# Side-chain edits to a minibinder against a bacterial TfoX N-terminal domain

The binder covers a broad surface on a bacterial TfoX N-terminal domain-containing protein, running from strands and loops rich in methionine and aromatic residues to a helical face bordered by acidic side chains. The starting design is a three-helix minibinder of 64 residues.

Target sequence: MAISDEYKGFIQDILAEFGPVRVRSMFGGAGVFLDDVMFAIVASEALFLKVDDENRSDFENEGMRPFSYRGKNRQTEMSYYELPERLYDDQDELAEWARQAYSAALKSKQRKRRSKN

Starting binder sequence: SEEEELEALKALLMDQLGLSAEPVTDFMETVREQNERARRRGPEATAQGRAYLRYLRRRRRRRR

A model of the two together, with the target as the first chain:
Amino acid sequence: MAISDEYKGFIQDILAEFGPVRVRSMFGGAGVFLDDVMFAIVASEALFLKVDDENRSDFENEGMRPFSYRGKNRQTEMSYYELPERLYDDQDELAEWARQAYSAALKSKQRKRRSKN
Amino acid sequence: SEEEELEALKALLMDQLGLSAEPVTDFMETVREQNERARRRGPEATAQGRAYLRYLRRRRRRRR
Repeated sequence: MAISDEYKGFIQDILAEFGPVRVRSMFGGAGVFLDDVMFAIVASEALFLKVDDENRSDFENEGMRPFSYRGKNRQTEMSYYELPERLYDDQDELAEWARQAYSAALKSKQRKRRSKN
Repeated sequence: SEEEELEALKALLMDQLGLSAEPVTDFMETVREQNERARRRGPEATAQGRAYLRYLRRRRRRRR
């Protein structure tokens, strides 16, 4: 079941100070992209931003947890952390957090390429 | 087709997440299950849903 165009518009609007993000549906959720870099995901319970060692403490200080999925025998945590609720109404600060998430996503892709090369 | 779109999405997620096909399938199934759970609870039960309802109310007011 795909998320609505209206919901996609909501995500684009709260991130407007960060940039013109593209929202791509995926089985009741979405990937959120800038310049073909996925820096966030939307699950039915929250927006999750990409995290690395540079921004993880911001999320942990707010009590936020990573998205996890169930594998064969155990839960696996992803490096995408839930957005604090207060930021849905603070476009300027959300943009700051989104820029850090984008940086984390970009660095993650660069490390993947170096590893292959 | 729907199958082709699903396979394209799966390939995109494998690239973006750095995961093989099996973990991506597990991820997608988890997202589907969470969406189903959230729908049973309703939008006011989650931070995202509450924010979306506020957004809709603000948009309606701006339109008059």

Structures and binding outcomes alike are computer predictions from a model of the interface, not measurements. Each round edits the binder and compares the result with the current lead, initially the starting design.

## Round 1: M28L

Binder M28, in helix 2, rests against target F27. Leucine here is favored by the calculation, and the variant becomes the current lead. L28 keeps that contact and adds target M26, which suggests that a branched hydrophobic side chain fits this nonpolar patch more closely.

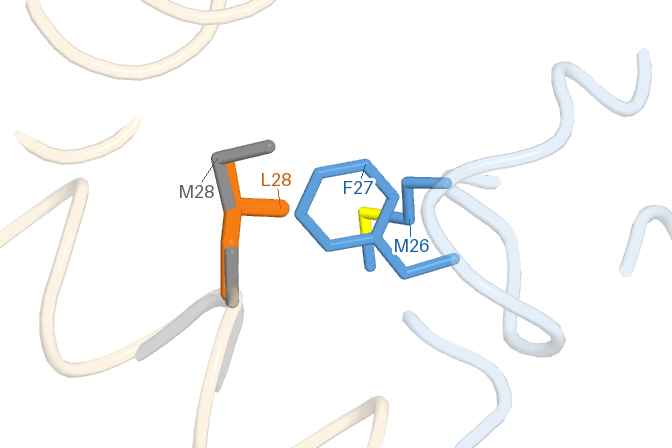
M28L beside target M26 and F27, with the old side chain gray, the new one orange and target residues blue. The close-ups each come from a single predicted structure, whose polar contacts are dashed; the text follows the consensus of the predictions, so the two can differ.

## Round 2: E22V and G42K

Binder E22, in helix 2, forms a salt bridge with target K72, while loop residue G42 grazes target E45. The calculation disfavors the pair, so neither is kept. Neither new residue holds a lasting contact with the target. Losing the salt bridge or the flexible glycine could each be responsible.

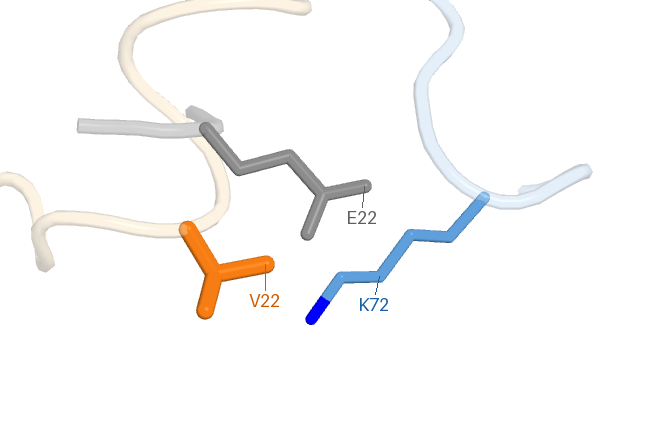
E22V with target K72.

## Round 3: N35S and Y55W

In helix 2, binder N35 hydrogen-bonds to the backbone of target G28 and S44. In helix 3, Y55 lies against target F10 and D13. This combination is favored, and both edits enter the current lead.

S35 retains the bond to target G28. W55 extends across target E6, G9, F10 and D13 and hydrogen-bonds to D13. The larger ring plausibly covers the target helix better, especially where glycine leaves room, but neither edit is tested alone.

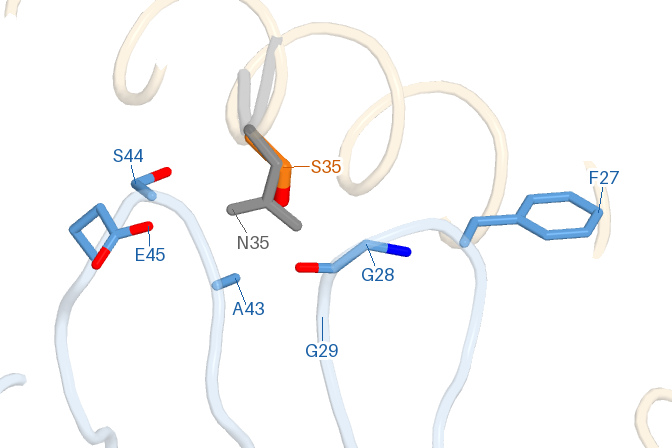
N35S among target F27, G28, G29, A43, S44 and E45.

## Round 4: L17D

Binder L17, in helix 1, sits against target M38, M78 and Y80. Aspartate is strongly disfavored by the calculation and is discarded. D17 forms a salt bridge with target K50 but gives up the hydrophobic contacts, and neighboring binder Q16 loses its hold on target F33 and D36. The ion pair probably cannot repay the cost of placing a charge in this nonpolar site.

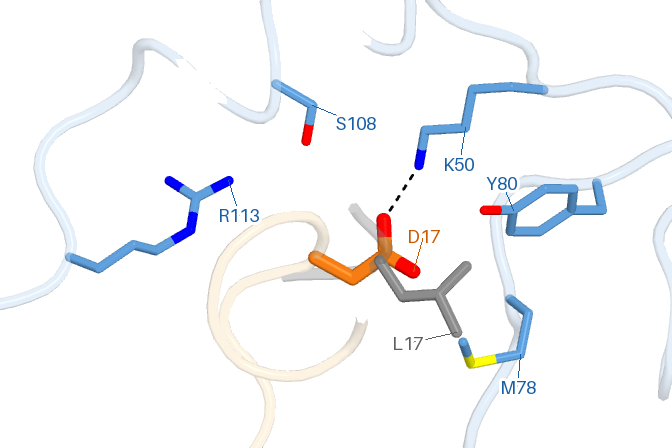
L17D with target K50, M78, Y80, S108 and R113, the old binder overlaid on the new pose.

## Round 5: Q48M

Binder Q48, in helix 3, lies among target Y7, F10, E45, A46 and Y88, hydrogen-bonding to Y7 and the A46 backbone. The calculation favors methionine, which joins the current lead. M48 gives up the hydrogen bonds but keeps those neighbors and also reaches target I11, V42 and L47. Filling this hydrophobic pocket appears to be worth more than bonding at its rim.

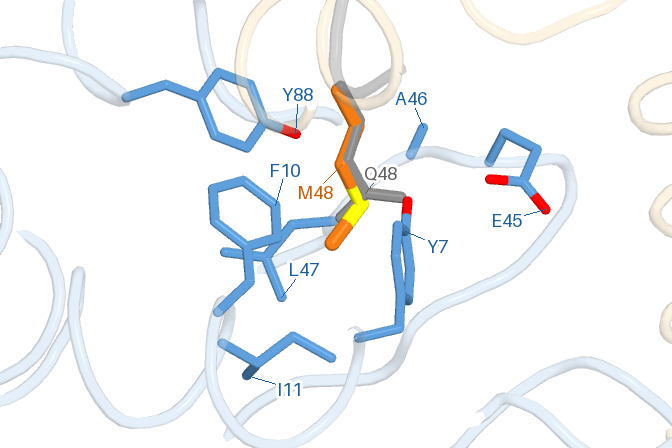
Q48M among target Y7, F10, I11, E45, A46, L47 and Y88.

## Round 6: S35K

Binder S35 touches target G28 and, in the current lead, hydrogen-bonds to the backbone of target S44. Lysine is disfavored, and serine stays. K35 trades the hydrogen bond for a salt bridge with target E45, while binder V31 loses contact with target A43 and F67. A long side chain may disturb the seating of helix 2.

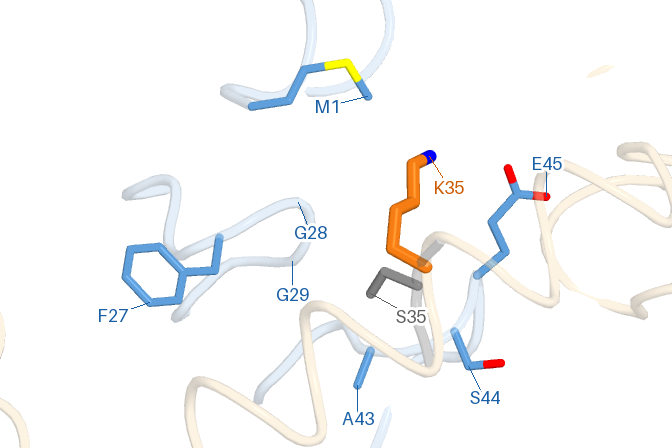
S35K with target M1, F27, G28, G29, A43, S44 and E45.

## Round 7: M14L

Binder M14, in helix 1, only brushes target K112. The change to leucine is strongly disfavored by the calculation and is dropped. L14 has no persistent target contact, and the modest shifts elsewhere do not explain so large an effect.

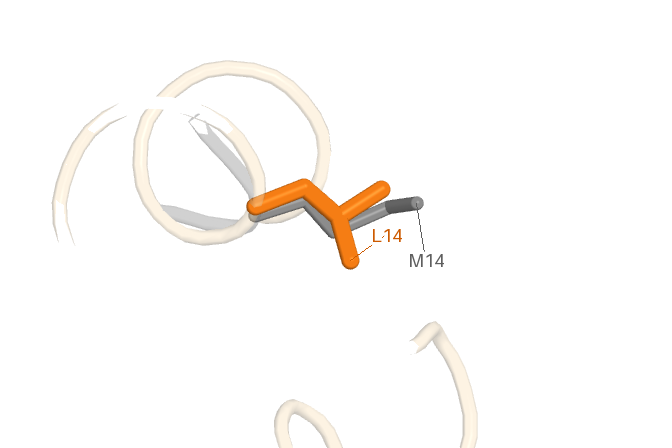
M14L, with no target residue near enough to be drawn.

## Round 8: Q16A and L17V

In helix 1, binder Q16 contacts target F33 and M38 and hydrogen-bonds to the backbone of D36 and M38. Binder L17 meets target M38, M78 and Y80. The calculation heavily disfavors these edits, leaving the current lead in place.

A16 retains only target M38, without hydrogen bonds, and V17 no longer reaches M38. The shorter side chains probably leave this region underfilled, although their separate costs are unknown.

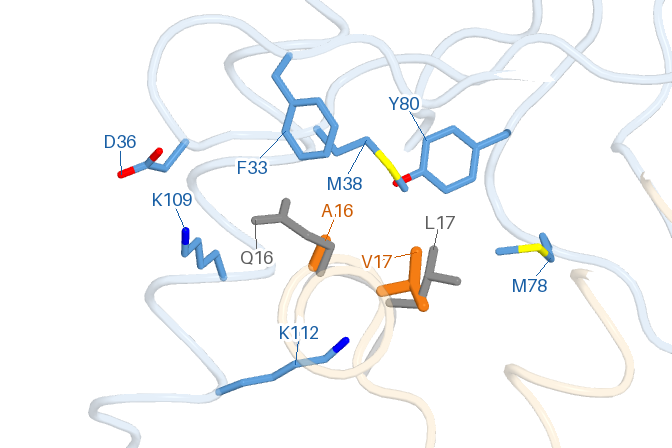
Q16A and L17V with target F33, D36, M38, M78, Y80, K109 and K112.

## Round 9: L28A and R39I

In helix 2, binder L28 covers target M26 and F27, and R39 touches target M1. The variant is strongly disfavored and is set aside. A28 reaches only target F27, and I39 makes no stable target contact. Losing target M26 is consistent with the benefit of leucine in round 1, but R39I may contribute too.

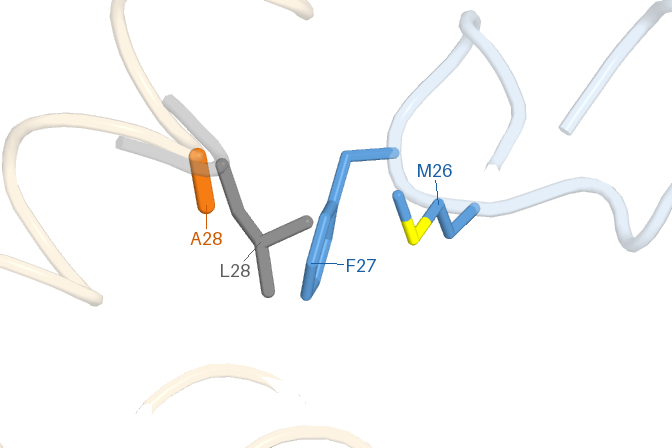
L28A beside target M26 and F27.

## Round 10: D15E and P23E

Binder D15, in helix 1, forms a salt bridge with target K109 and a backbone hydrogen bond with K112. P23, in helix 2, leans on target Y69. The calculation is essentially indifferent to the pair, and the current lead stands. E15 and E23 only skim target K109 and Y69, respectively, so the original contacts may contribute little.

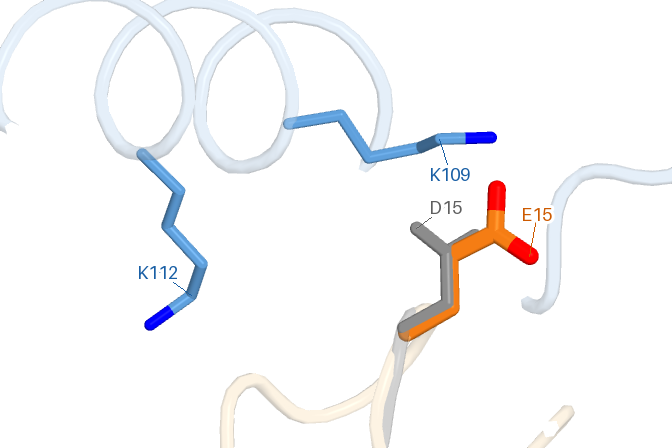
D15E with target K109 and K112.

## Round 11: L13I and G49R

Binder L13, in helix 1, contacts target M26 and M38, while G49, in helix 3, lightly touches target Y7 and E45. Together the edits are disfavored by the calculation and are not retained. I13 loses target M26, and R49 gains no firm contact. Isoleucine's different branching may fit less well, though an effect of arginine cannot be excluded.

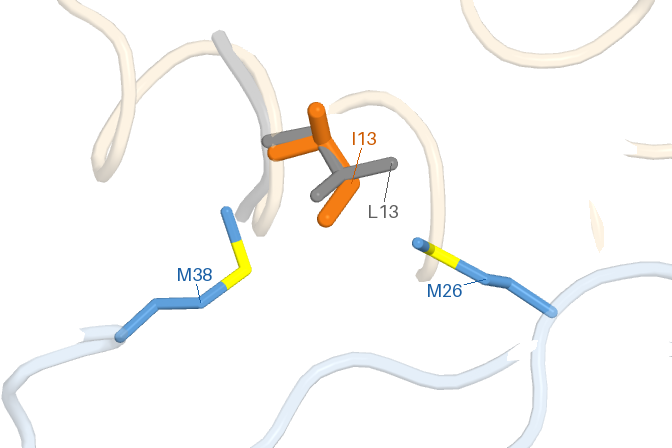
L13I beside target M26 and M38.

## Round 12: D15N and M48K

Binder D15 engages target K109 and K112, and M48 fills the pocket between target Y7 and Y88. The calculation disfavors this variant by a wide margin, so both original residues remain.

N15 makes only faint contact with the lysines. K48 hydrogen-bonds to target Y7 but loses F10, I11, V42 and L47. Since weakened contacts at position 15 are tolerated in round 10, a charge in the pocket is the likelier cause, though it is not isolated.

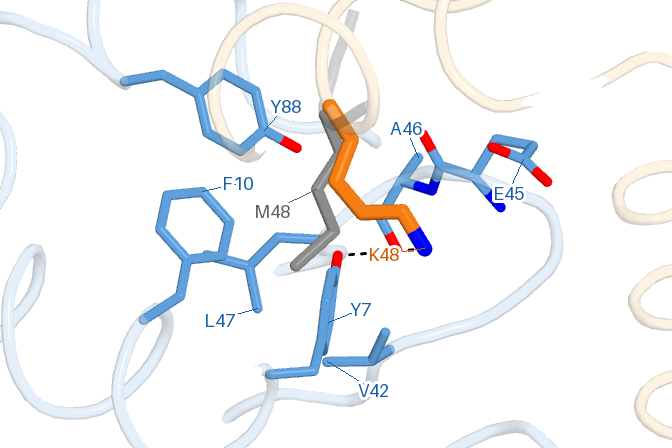
M48K among target Y7, F10, V42, E45, A46, L47 and Y88.

## Round 13: L12W and S35L

Binder L12, in helix 1, rests on target R24 and F33, while S35 sits by target G28 and bonds to the S44 backbone. This pair is strongly disfavored and is not carried forward.

W12 shifts to target F33 and M38, while binder L13 loses target M38 and binder Q16 loses target F33 and D36. L35 touches target G28 and E45 but lacks the hydrogen bond. Added bulk at either site could be to blame.

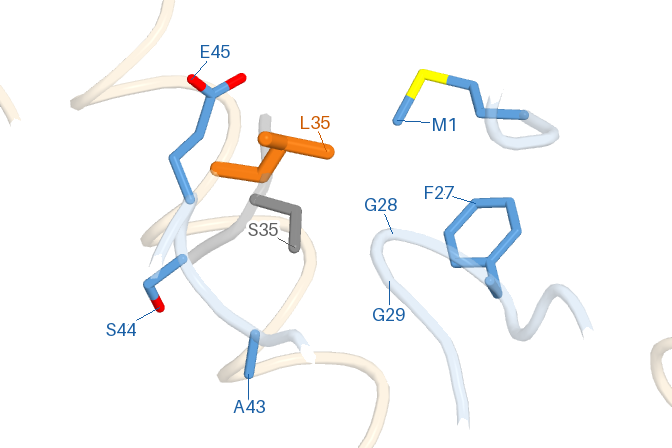
S35L with target M1, F27, G28, G29, A43, S44 and E45.

## Round 14: E4A

Binder E4, early in helix 1, has no sustained contact with the target. Alanine is neither favored nor disfavored, and the current lead is unchanged. A4 also stays clear of the target, as expected for a position outside the interface.

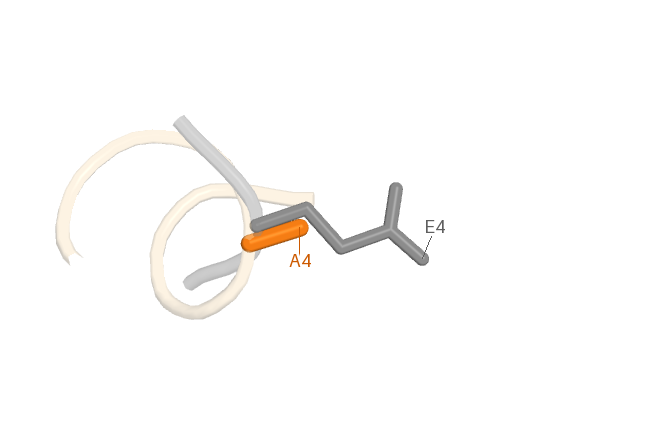
E4A, with no target residue within drawing range.

## Round 15: D26N

Binder D26, in helix 2, lies against target Y69 and G71. The calculation rates asparagine about equally, so aspartate is kept. N26 retains target Y69 but not G71, suggesting that neither the charge nor the glycine contact matters much.

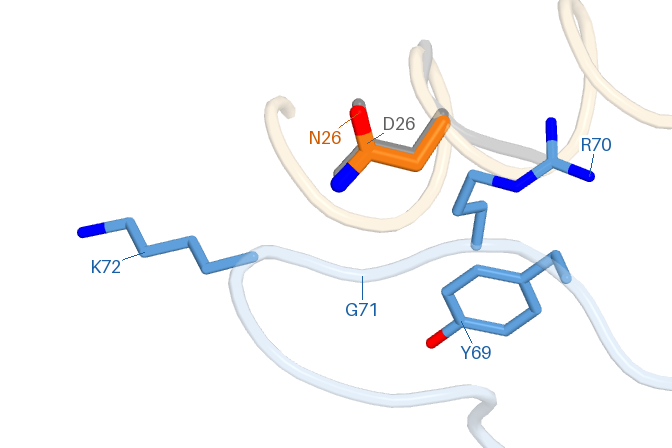
D26N near target Y69, R70, G71 and K72.

## Round 16: M48F and R59M

In helix 3, binder M48 occupies the hydrophobic pocket and R59 forms a salt bridge with target E6. The edits make little difference to the calculation and are not adopted. F48 preserves the pocket contacts except for target L47, while M59 loses the salt bridge and just grazes target D13. The pocket seems to accept an aromatic ring, although opposing effects could cancel.

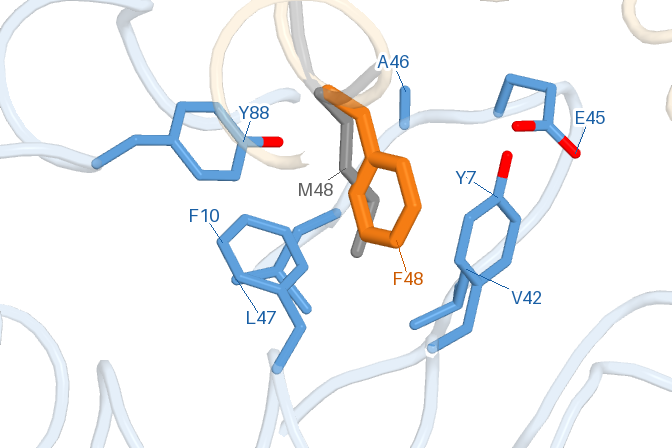
M48F among target Y7, F10, V42, E45, A46, L47 and Y88.

## The final design

The best design is the lead from round 5, carrying M28L, N35S, Q48M and Y55W. It is strongly favored by the calculation over the starting design, and its interface is predicted with confidence.

Final binder sequence: SEEEELEALKALLMDQLGLSAEPVTDFLETVREQSERARRRGPEATAMGRAYLRWLRRRRRRRR

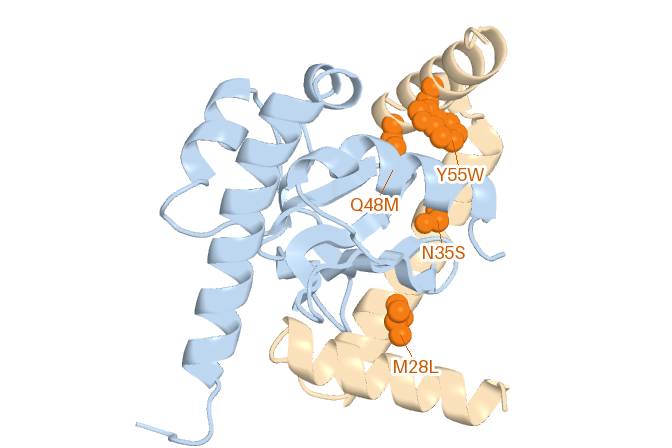
The final complex, with the target pale blue, the binder pale orange and side chains that differ from the start shown as orange spheres.

## What the predictions favor

The predictions favor well-fitted hydrophobic side chains: leucine at binder position 17 against target M38, M78 and Y80, leucine at 28 against target M26 and F27, and methionine, or possibly phenylalanine, at 48 in the pocket lined by target Y7, F10, I11 and V42. Paired edits also support leucines at binder positions 12 and 13, tryptophan at 55 over target G9 and F10, and glutamine at 16 to bond with the target backbone. Position 35 appears to suit a small hydrogen-bonding residue such as serine.

Binder F27 makes broad hydrophobic contact, and binder R50, R54 and R58 pair with the acidic patch of target E85 and D89, but these positions are untested. Binder positions 4 and 26, and probably 15 and 23, tolerate the changes tried, whereas M14 is best retained despite its slight contact.

The predictions argue against charges in the hydrophobic sites, shortening the side chains that fill them, and added bulk at binder position 35 or possibly 12. New salt bridges at positions 17 and 35 do not make up for the contacts they displace.